# Designing a minibinder against an FHA domain-containing protein

The target is an FHA domain-containing protein from a Thermoleophilia bacterium.

Target sequence: MHCTNCGHQNTEDANYCAKCGSYLVAESHTGTIAMPLPGVGRDPESHVPVEPSGGQGAALVIRSGGGRAGERFRINDKTTIGRSPSSDVFLDDITVSREHAVVYNDASSVRVEDRASLNGTFVNHERVEKCTLVHGDEIQIGKYKLTYLED

Starting binder sequence: QTLEELFEEYSEEYLEELYEAAIEWVENFLGYVSDYDILIAEPVSVAYDDDGNKLLAVLVTHIYIEDGEEKEKDYNLYMFLN

Nothing here is measured; all structures and outcomes are computed predictions.

## Trial 1

Is binding predicted to stay intact with histidine in place of the binder's Phe29, glutamate in place of Asp35 and aspartate in place of Tyr36? No, predicted binding is impaired.

Phe29, on helix 2, rests against the target's Phe122, His125 and Gln140, while the two loop residues make no lasting contact. The more polar histidine may suit that partly aromatic patch less well, but the variant cannot be placed reliably. The starting design remains the current lead.

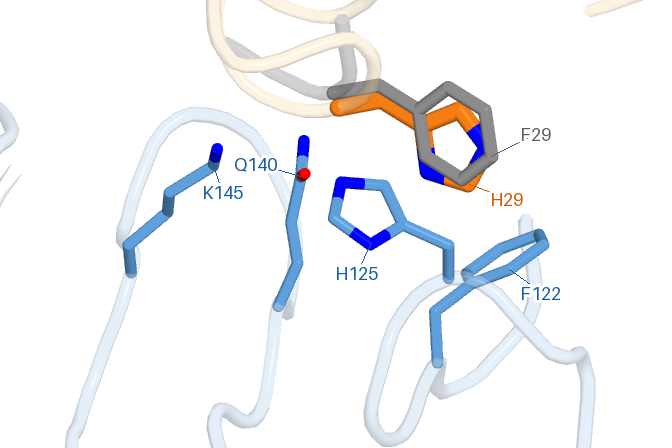
Histidine (orange) in place of Phe29 (gray), overlaid on the earlier complex near target Phe122, His125 and Gln140 (blue). The close-ups each come from a single predicted structure, whose polar contacts are dashed; some don't hold up in repeat predictions, and the text doesn't count them.

## Trial 2

Is a variant with tyrosine in place of Glu20, glutamate in place of both Ser34 and Asp35, and lysine in place of Tyr36 predicted to bind more strongly or more weakly? More weakly, by prediction.

Neither Glu20 on helix 2 nor the three loop residues touch the target consistently, and the variant has no dependable placement. The contacts do not explain the loss, and the edits are dropped.

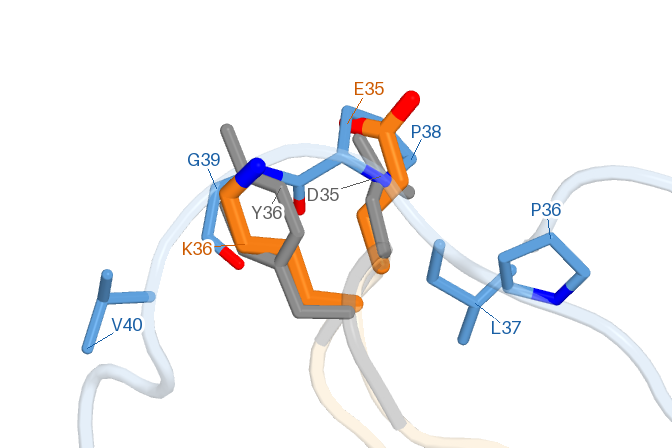
Lysine in place of Tyr36 and glutamate in place of Asp35, overlaid on the earlier complex beside target Pro36 through Val40.

## Trial 3

With threonine in place of Asn28, how well is this binder expected to bind? Probably far better than before.

On helix 2, Asn28 lies against the target's Lys143 and hydrogen-bonds to that residue's backbone, while its own backbone bonds to target Lys145. Threonine keeps all of this and, as the binder shifts, also nestles against target Gln140 and Lys145. Its hydroxyl plausibly preserves the polar link while its methyl group improves the fit. Thr28 is carried forward.

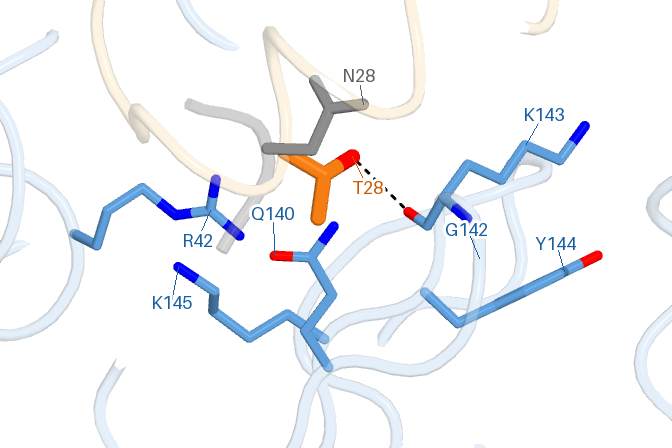
Threonine in place of Asn28, with target Gln140, Lys143 and Lys145.

## Trial 4

Does modelled binding survive valine in place of Glu16, glutamine in place of both Ile38 and Leu55, and serine in place of Leu77? No, it is predicted to suffer badly.

Leu55 on strand 2 meets the target's Leu118, and Leu77 on strand 3 meets target Asn119; the other two have no regular partner. Making three hydrophobic strand residues polar could weaken the binder's fold, but without a trustworthy complex the cause stays open. The current lead stands.

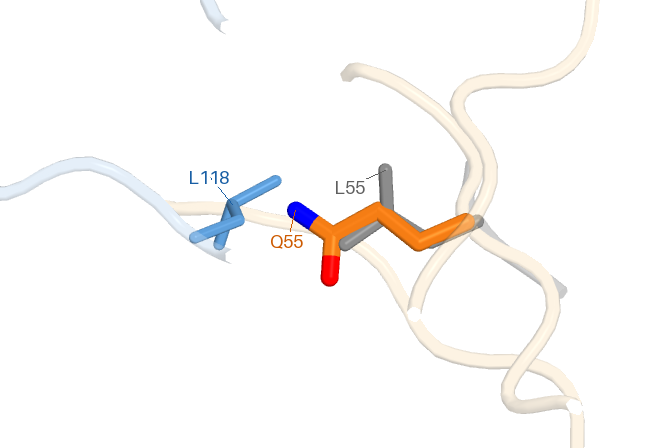
Glutamine in place of Leu55, overlaid on the earlier complex beside target Leu118.

## Trial 5

Should lysine in place of Glu27, aspartate in place of Thr28, glutamate in place of Asp35 and alanine in place of Leu55 strengthen or weaken binding? They are predicted to weaken it greatly.

Of threonine's contacts, Asp28 retains only the backbone hydrogen bond to target Lys145, and Ala55 merely grazes target Leu118. Positions 27 and 35 stay unengaged. The binder shifts, gaining some contacts while helix 2 loses its packing against target Ile94 and Lys143. Losing threonine is a plausible cause, though it is not tested alone. Nothing is kept.

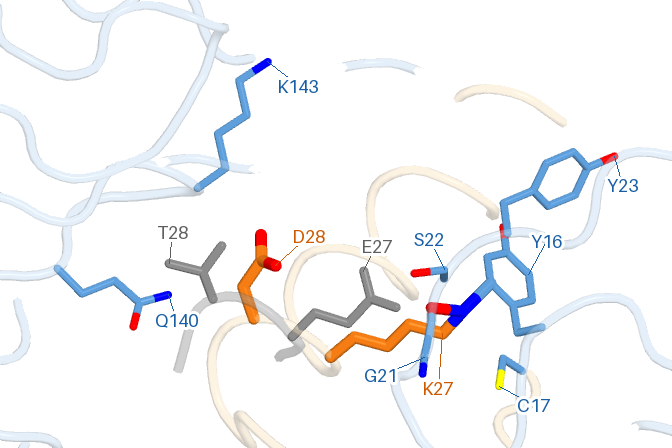
Aspartate in place of Thr28 and lysine in place of Glu27, with target residues including Tyr23, Gln140 and Lys143.

## Trial 6

How well is the binder expected to bind with phenylalanine in place of Leu18, leucine in place of Val33 and glutamate in place of Leu39? Probably far less well than the current lead.

Only Leu18, on helix 2, has a steady partner beforehand, the target's Ile94. A bulkier ring there or a new charge on strand 1 might disturb packing, but no credible arrangement emerges to show which. The edits are set aside.

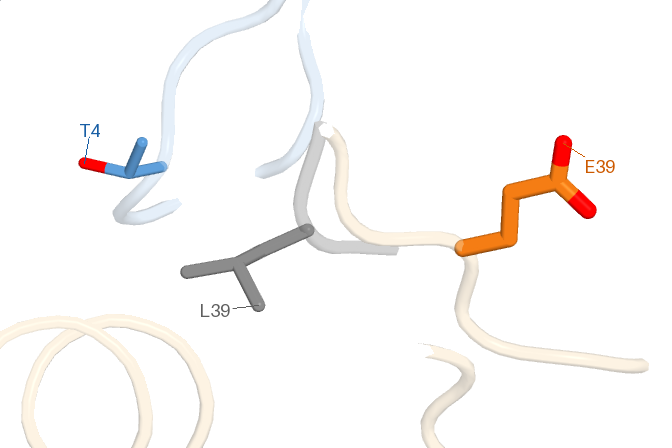
Glutamate in place of Leu39, overlaid on the earlier complex near target Thr4.

## Trial 7

Do phenylalanine in place of Glu20, histidine in place of Tyr32 and methionine in place of Leu77 leave predicted binding intact? No, they are computed to impair it.

The binder sits differently on the target, yet Met77 touches target Asn119 as leucine does, and positions 20 and 32 lack stable contacts in either design. These local contacts offer no explanation, and the current lead is retained.

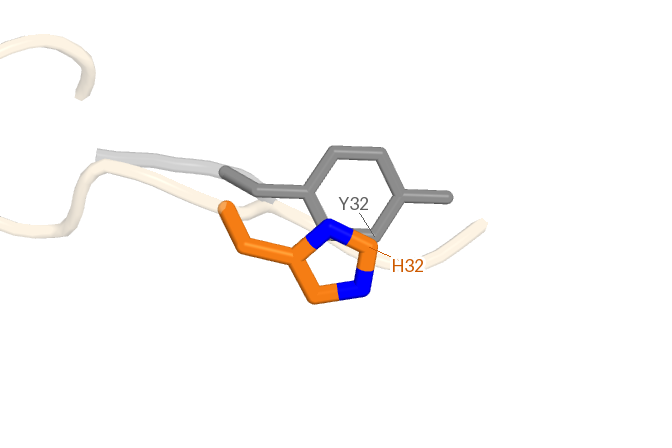
Histidine in place of Tyr32, with the old binder superimposed on the new placement.

## Trial 8

Are glutamine in place of Leu18, arginine in place of Glu20 and phenylalanine in place of Leu55 predicted to strengthen or weaken binding? They are predicted to weaken it sharply.

The binder adopts another orientation. Position 18 leaves target Ile94, and position 55 leaves target Leu118, which the newly engaged Arg20 meets instead. The rearrangement may matter more than either lost leucine contact. These edits go no further.

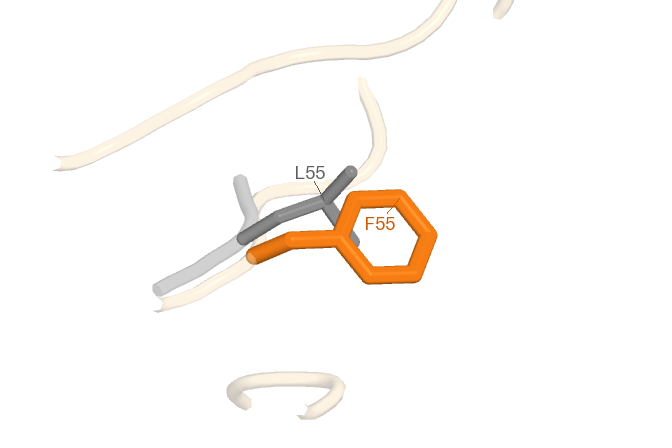
Phenylalanine in place of Leu55, with the old binder superimposed on the new placement.

## Trial 9

With lysine in place of Glu27, asparagine in place of Thr28 and glutamate in place of Asp35, how well is the binder expected to bind? Probably much less well than before.

Only Thr28 has target partners to lose, namely Gln140, Lys143 and Lys145, and the variant finds no convincing position. Because it reverses the single edit of trial 3, the return to asparagine is the likeliest cause, although the other edits may contribute. The current lead stays.

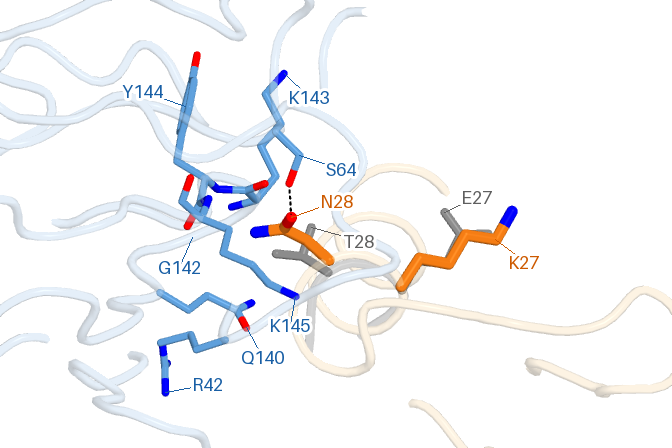
Asparagine in place of Thr28 and lysine in place of Glu27, with target Gln140, Lys143 and Lys145.

## Trial 10

Is predicted binding preserved with glutamine in place of Glu24, aspartate in place of Glu27, lysine in place of Leu30 and tryptophan in place of Tyr32? No, modelled binding is severely impaired.

Glu24 lies against the target's Lys143, while the others make no persistent contact. Making helix 2 less negative could be unfavorable near that lysine, but the new complex is too uncertain to confirm this. All four edits are discarded.

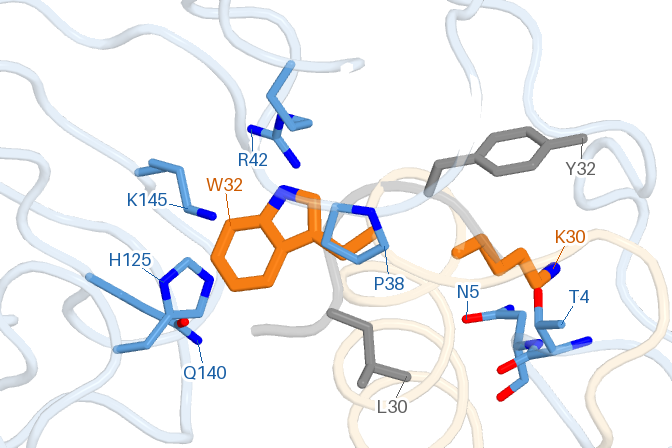
Tryptophan in place of Tyr32 and lysine in place of Leu30, overlaid on the earlier complex near target Arg42, His125 and Lys145.

## Trial 11

Does predicted binding strengthen or weaken with threonine in place of Glu42, aspartate in place of Ser45 and leucine in place of Met79? It is predicted to strengthen.

On strand 3, Met79 touches the target's Ile94 and Thr95, whereas leucine touches only Ile94. The binder shifts and its Leu18 loses its packing against Ile94, while positions 42 and 45 on strand 1 remain unengaged. The less flexible leucine may suit this hydrophobic spot, but the contacts do not clearly explain the gain. All three edits join the current lead.

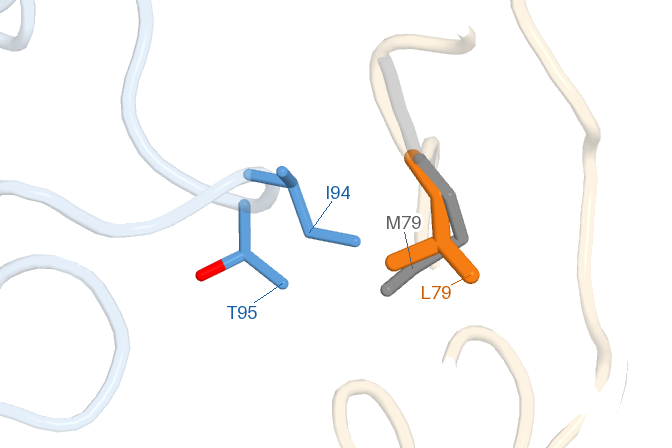
Leucine in place of Met79 beside target Ile94 and Thr95, with the old binder superimposed on the new placement.

## Trial 12

After alanine is put in place of Phe29, how well is this binder expected to bind? Probably far less well than before.

Alanine removes the ring that lies against the target's Phe122, His125 and Gln140, and the binder no longer settles into a reliable position. This lone edit shows that the side chain matters to the prediction, presumably by covering the patch and positioning the backbone for its hydrogen bonds to His125 and Gln140. Phe29 stays.

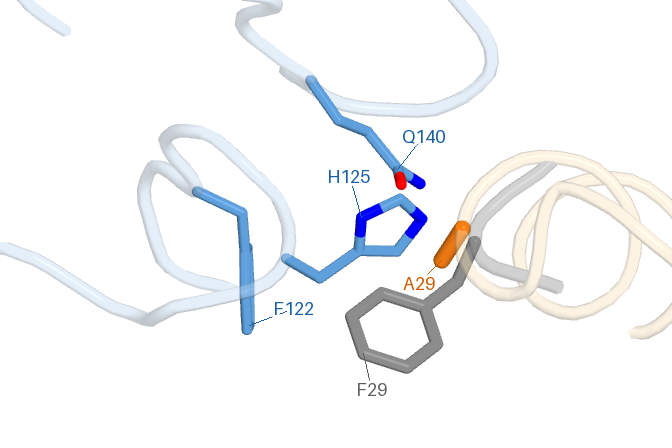
Alanine in place of Phe29, overlaid on the earlier complex near target Phe122, His125 and Gln140.

## Trial 13

Do glutamate in place of Asp35, aspartate in place of Tyr36, asparagine in place of Tyr48 and valine in place of Leu55 leave predicted binding intact? Yes, and they are predicted to improve it.

Position 35 loses a faint contact with target Thr32, positions 36 and 48 stay unengaged, and the shorter Val55 only brushes target Leu118. A shift brings the binder's Leu15 against target Ala18, so the benefit may be indirect. All four edits are carried forward, with none singled out. The same loop edits appear in trial 1, which casts suspicion on the histidine there.

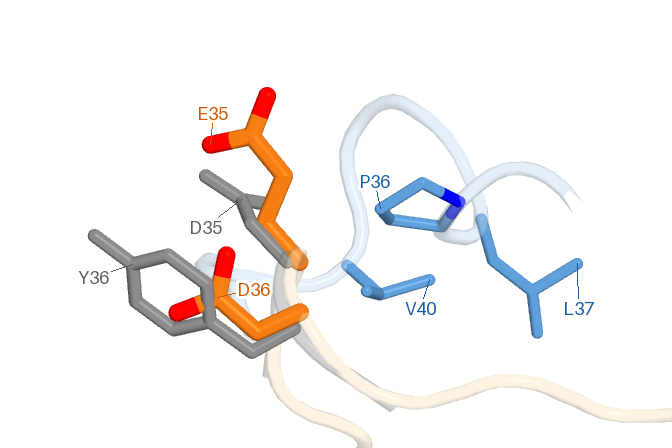
Glutamate in place of Asp35 and aspartate in place of Tyr36 near target Pro36, Leu37 and Val40, with the old binder superimposed.

## Trial 14

Is binding expected to strengthen or weaken with lysine in place of Glu27, asparagine in place of Asp49 and tyrosine in place of Phe80? It is predicted to weaken greatly.

Phe80, on strand 3, sits among the target's Arg83, Val96, Ser97 and Leu118. Tyrosine keeps the backbone hydrogen bond to target Ile94 and adds a bond to Ser97, but loses Val96. Positions 27 and 49 let go of target Leu37 and Leu118 respectively, and the binder's helices leave target Ala18 and Lys19. The new bond apparently cannot offset these losses, and the edits are rejected.

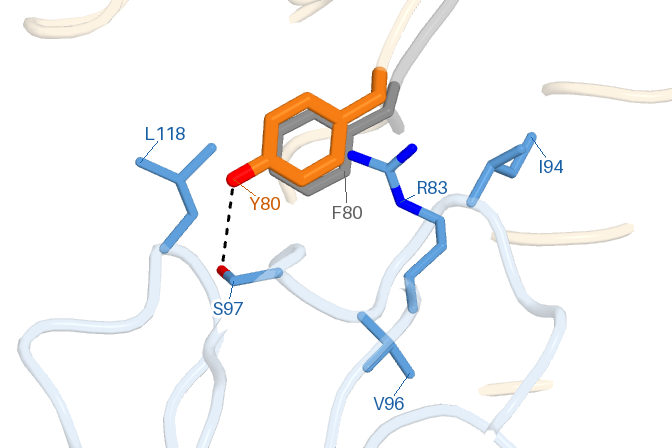
Tyrosine in place of Phe80, with target Arg83, Ile94, Val96, Ser97 and Leu118.

## Trial 15

How well should the binder bind with aspartate in place of Glu20, proline in place of Ile23 and valine in place of Leu77? Far less well than the current lead, the prediction suggests.

Glu20's contact with target Tyr16 disappears, as does Ile23's marginal one, and Val77 only skims target Thr95 and Asn119. Contacts with target Ala18 and Lys19 also go, although the binder's Glu24 gains a salt bridge to target Lys143. Proline lacks a backbone amide hydrogen and may distort helix 2. The current lead is unchanged.

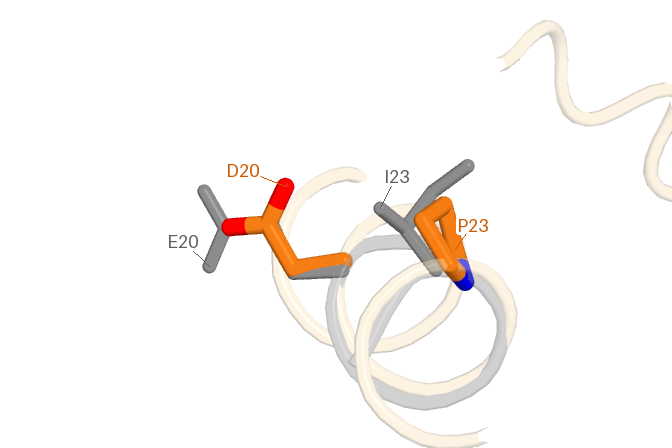
Aspartate in place of Glu20 and proline in place of Ile23, with the old binder superimposed on the new placement.

## Trial 16

Does modelled binding hold up with lysine in place of both Glu16 and Ile38, phenylalanine in place of Leu39 and isoleucine in place of Ala41? Yes, it is predicted to be essentially untouched.

Position 16 gives up the target's Ala14, Asn15 and Tyr16, position 38 leaves target Ala34, and position 41 loses its backbone hydrogen bond to target Gly21. Phe39 still meets target Leu37. Gains elsewhere, including a salt bridge from the binder's Glu24 to target Lys143, may compensate. The edits are not adopted.

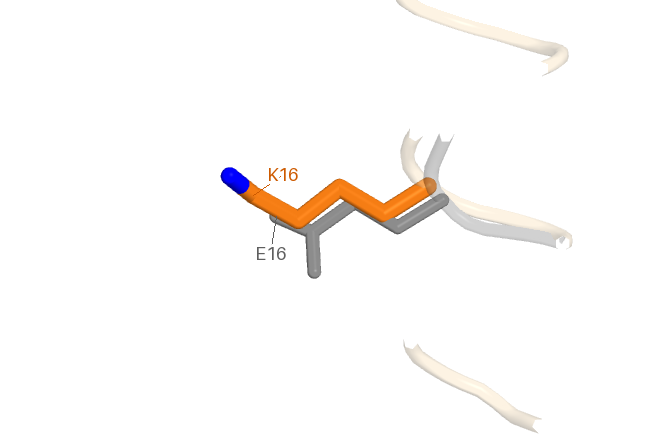
Lysine in place of Glu16, with the old binder superimposed on the new placement.

## Trial 17

Are phenylalanine in place of Leu15, aspartate in place of Glu35, leucine in place of Ile38 and tryptophan in place of Phe80 predicted to strengthen or weaken binding? Neither; predicted binding stays about the same.

Trp80 keeps all of phenylalanine's contacts, including target Val96, suggesting room for a larger ring. Positions 15 and 38 lose target Ala18 and Ala34 respectively with little net effect, and position 35 remains free. The current lead is kept.

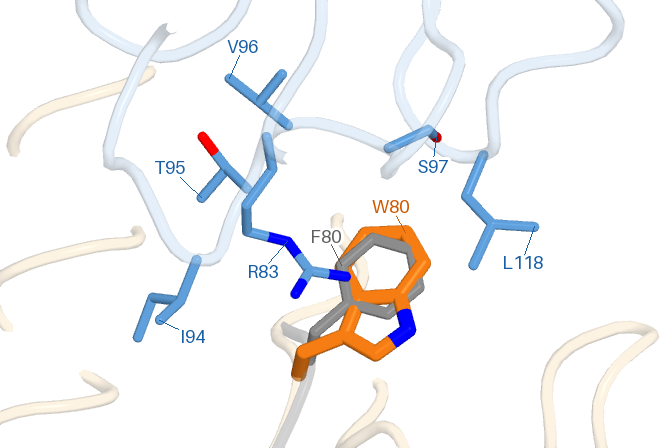
Tryptophan in place of Phe80, with target Arg83, Ile94, Val96, Ser97 and Leu118.

## Trial 18

With serine in place of Phe7, isoleucine in place of Leu18 and alanine in place of Ser34, how well is the binder expected to bind? Probably about as well as before.

On helix 1, the small serine loses Phe7's contact with target Lys19, which therefore seems dispensable. Position 18 still only grazes target Ile94, and position 34 has no regular partner either way. These edits are left behind.

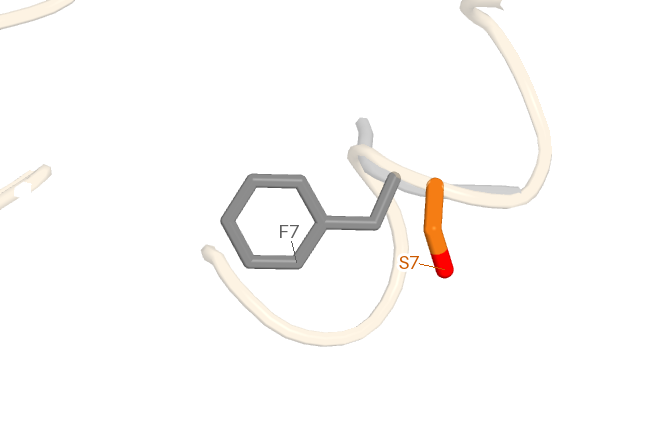
Serine in place of Phe7, with the old binder superimposed on the new placement.

## The resulting design

The best design overall comes from trial 13 and is predicted to bind far better than the start. It carries Thr28 from trial 3; Thr42, Asp45 and Leu79 from trial 11; and Glu35, Asp36, Asn48 and Val55 from trial 13.

Final binder sequence: QTLEELFEEYSEEYLEELYEAAIEWVETFLGYVSEDDILIATPVDVANDDDGNKVLAVLVTHIYIEDGEEKEKDYNLYLFLN

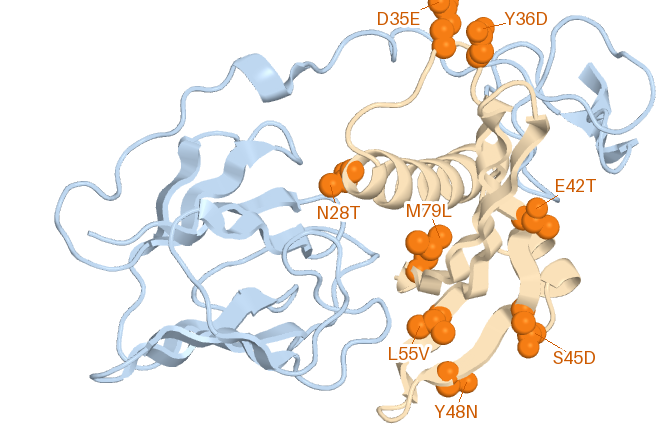
The final complex, with the target pale blue, the binder pale orange and side chains that differ from the start as orange spheres.

## What this target wants from a binder

The predictions most clearly favor two neighbors on the binder's helix 2, each tested alone. Position 28 favors threonine, compact and able to hydrogen-bond, against the target's Gln140, Lys143 and Lys145. Position 29 favors phenylalanine's nonpolar ring against target Phe122 and His125. The binder's Trp25, never edited, adjoins them on target Thr95, Phe122 and Gly142.

On strand 3, the predictions favor a hydrophobic residue at 79 against target Ile94, and they accept phenylalanine or tryptophan at 80 against target Arg83, Val96, Ser97 and Leu118. Contacts with the target's loop from Ala14 to Lys19 appear more negotiable.

The predictions argue against asparagine at binder position 28 and alanine at 29. With less certainty, because these edits come in groups, they also disfavor aspartate at 28, histidine at 29, lysine at 27, tyrosine at 80 and proline within helix 2.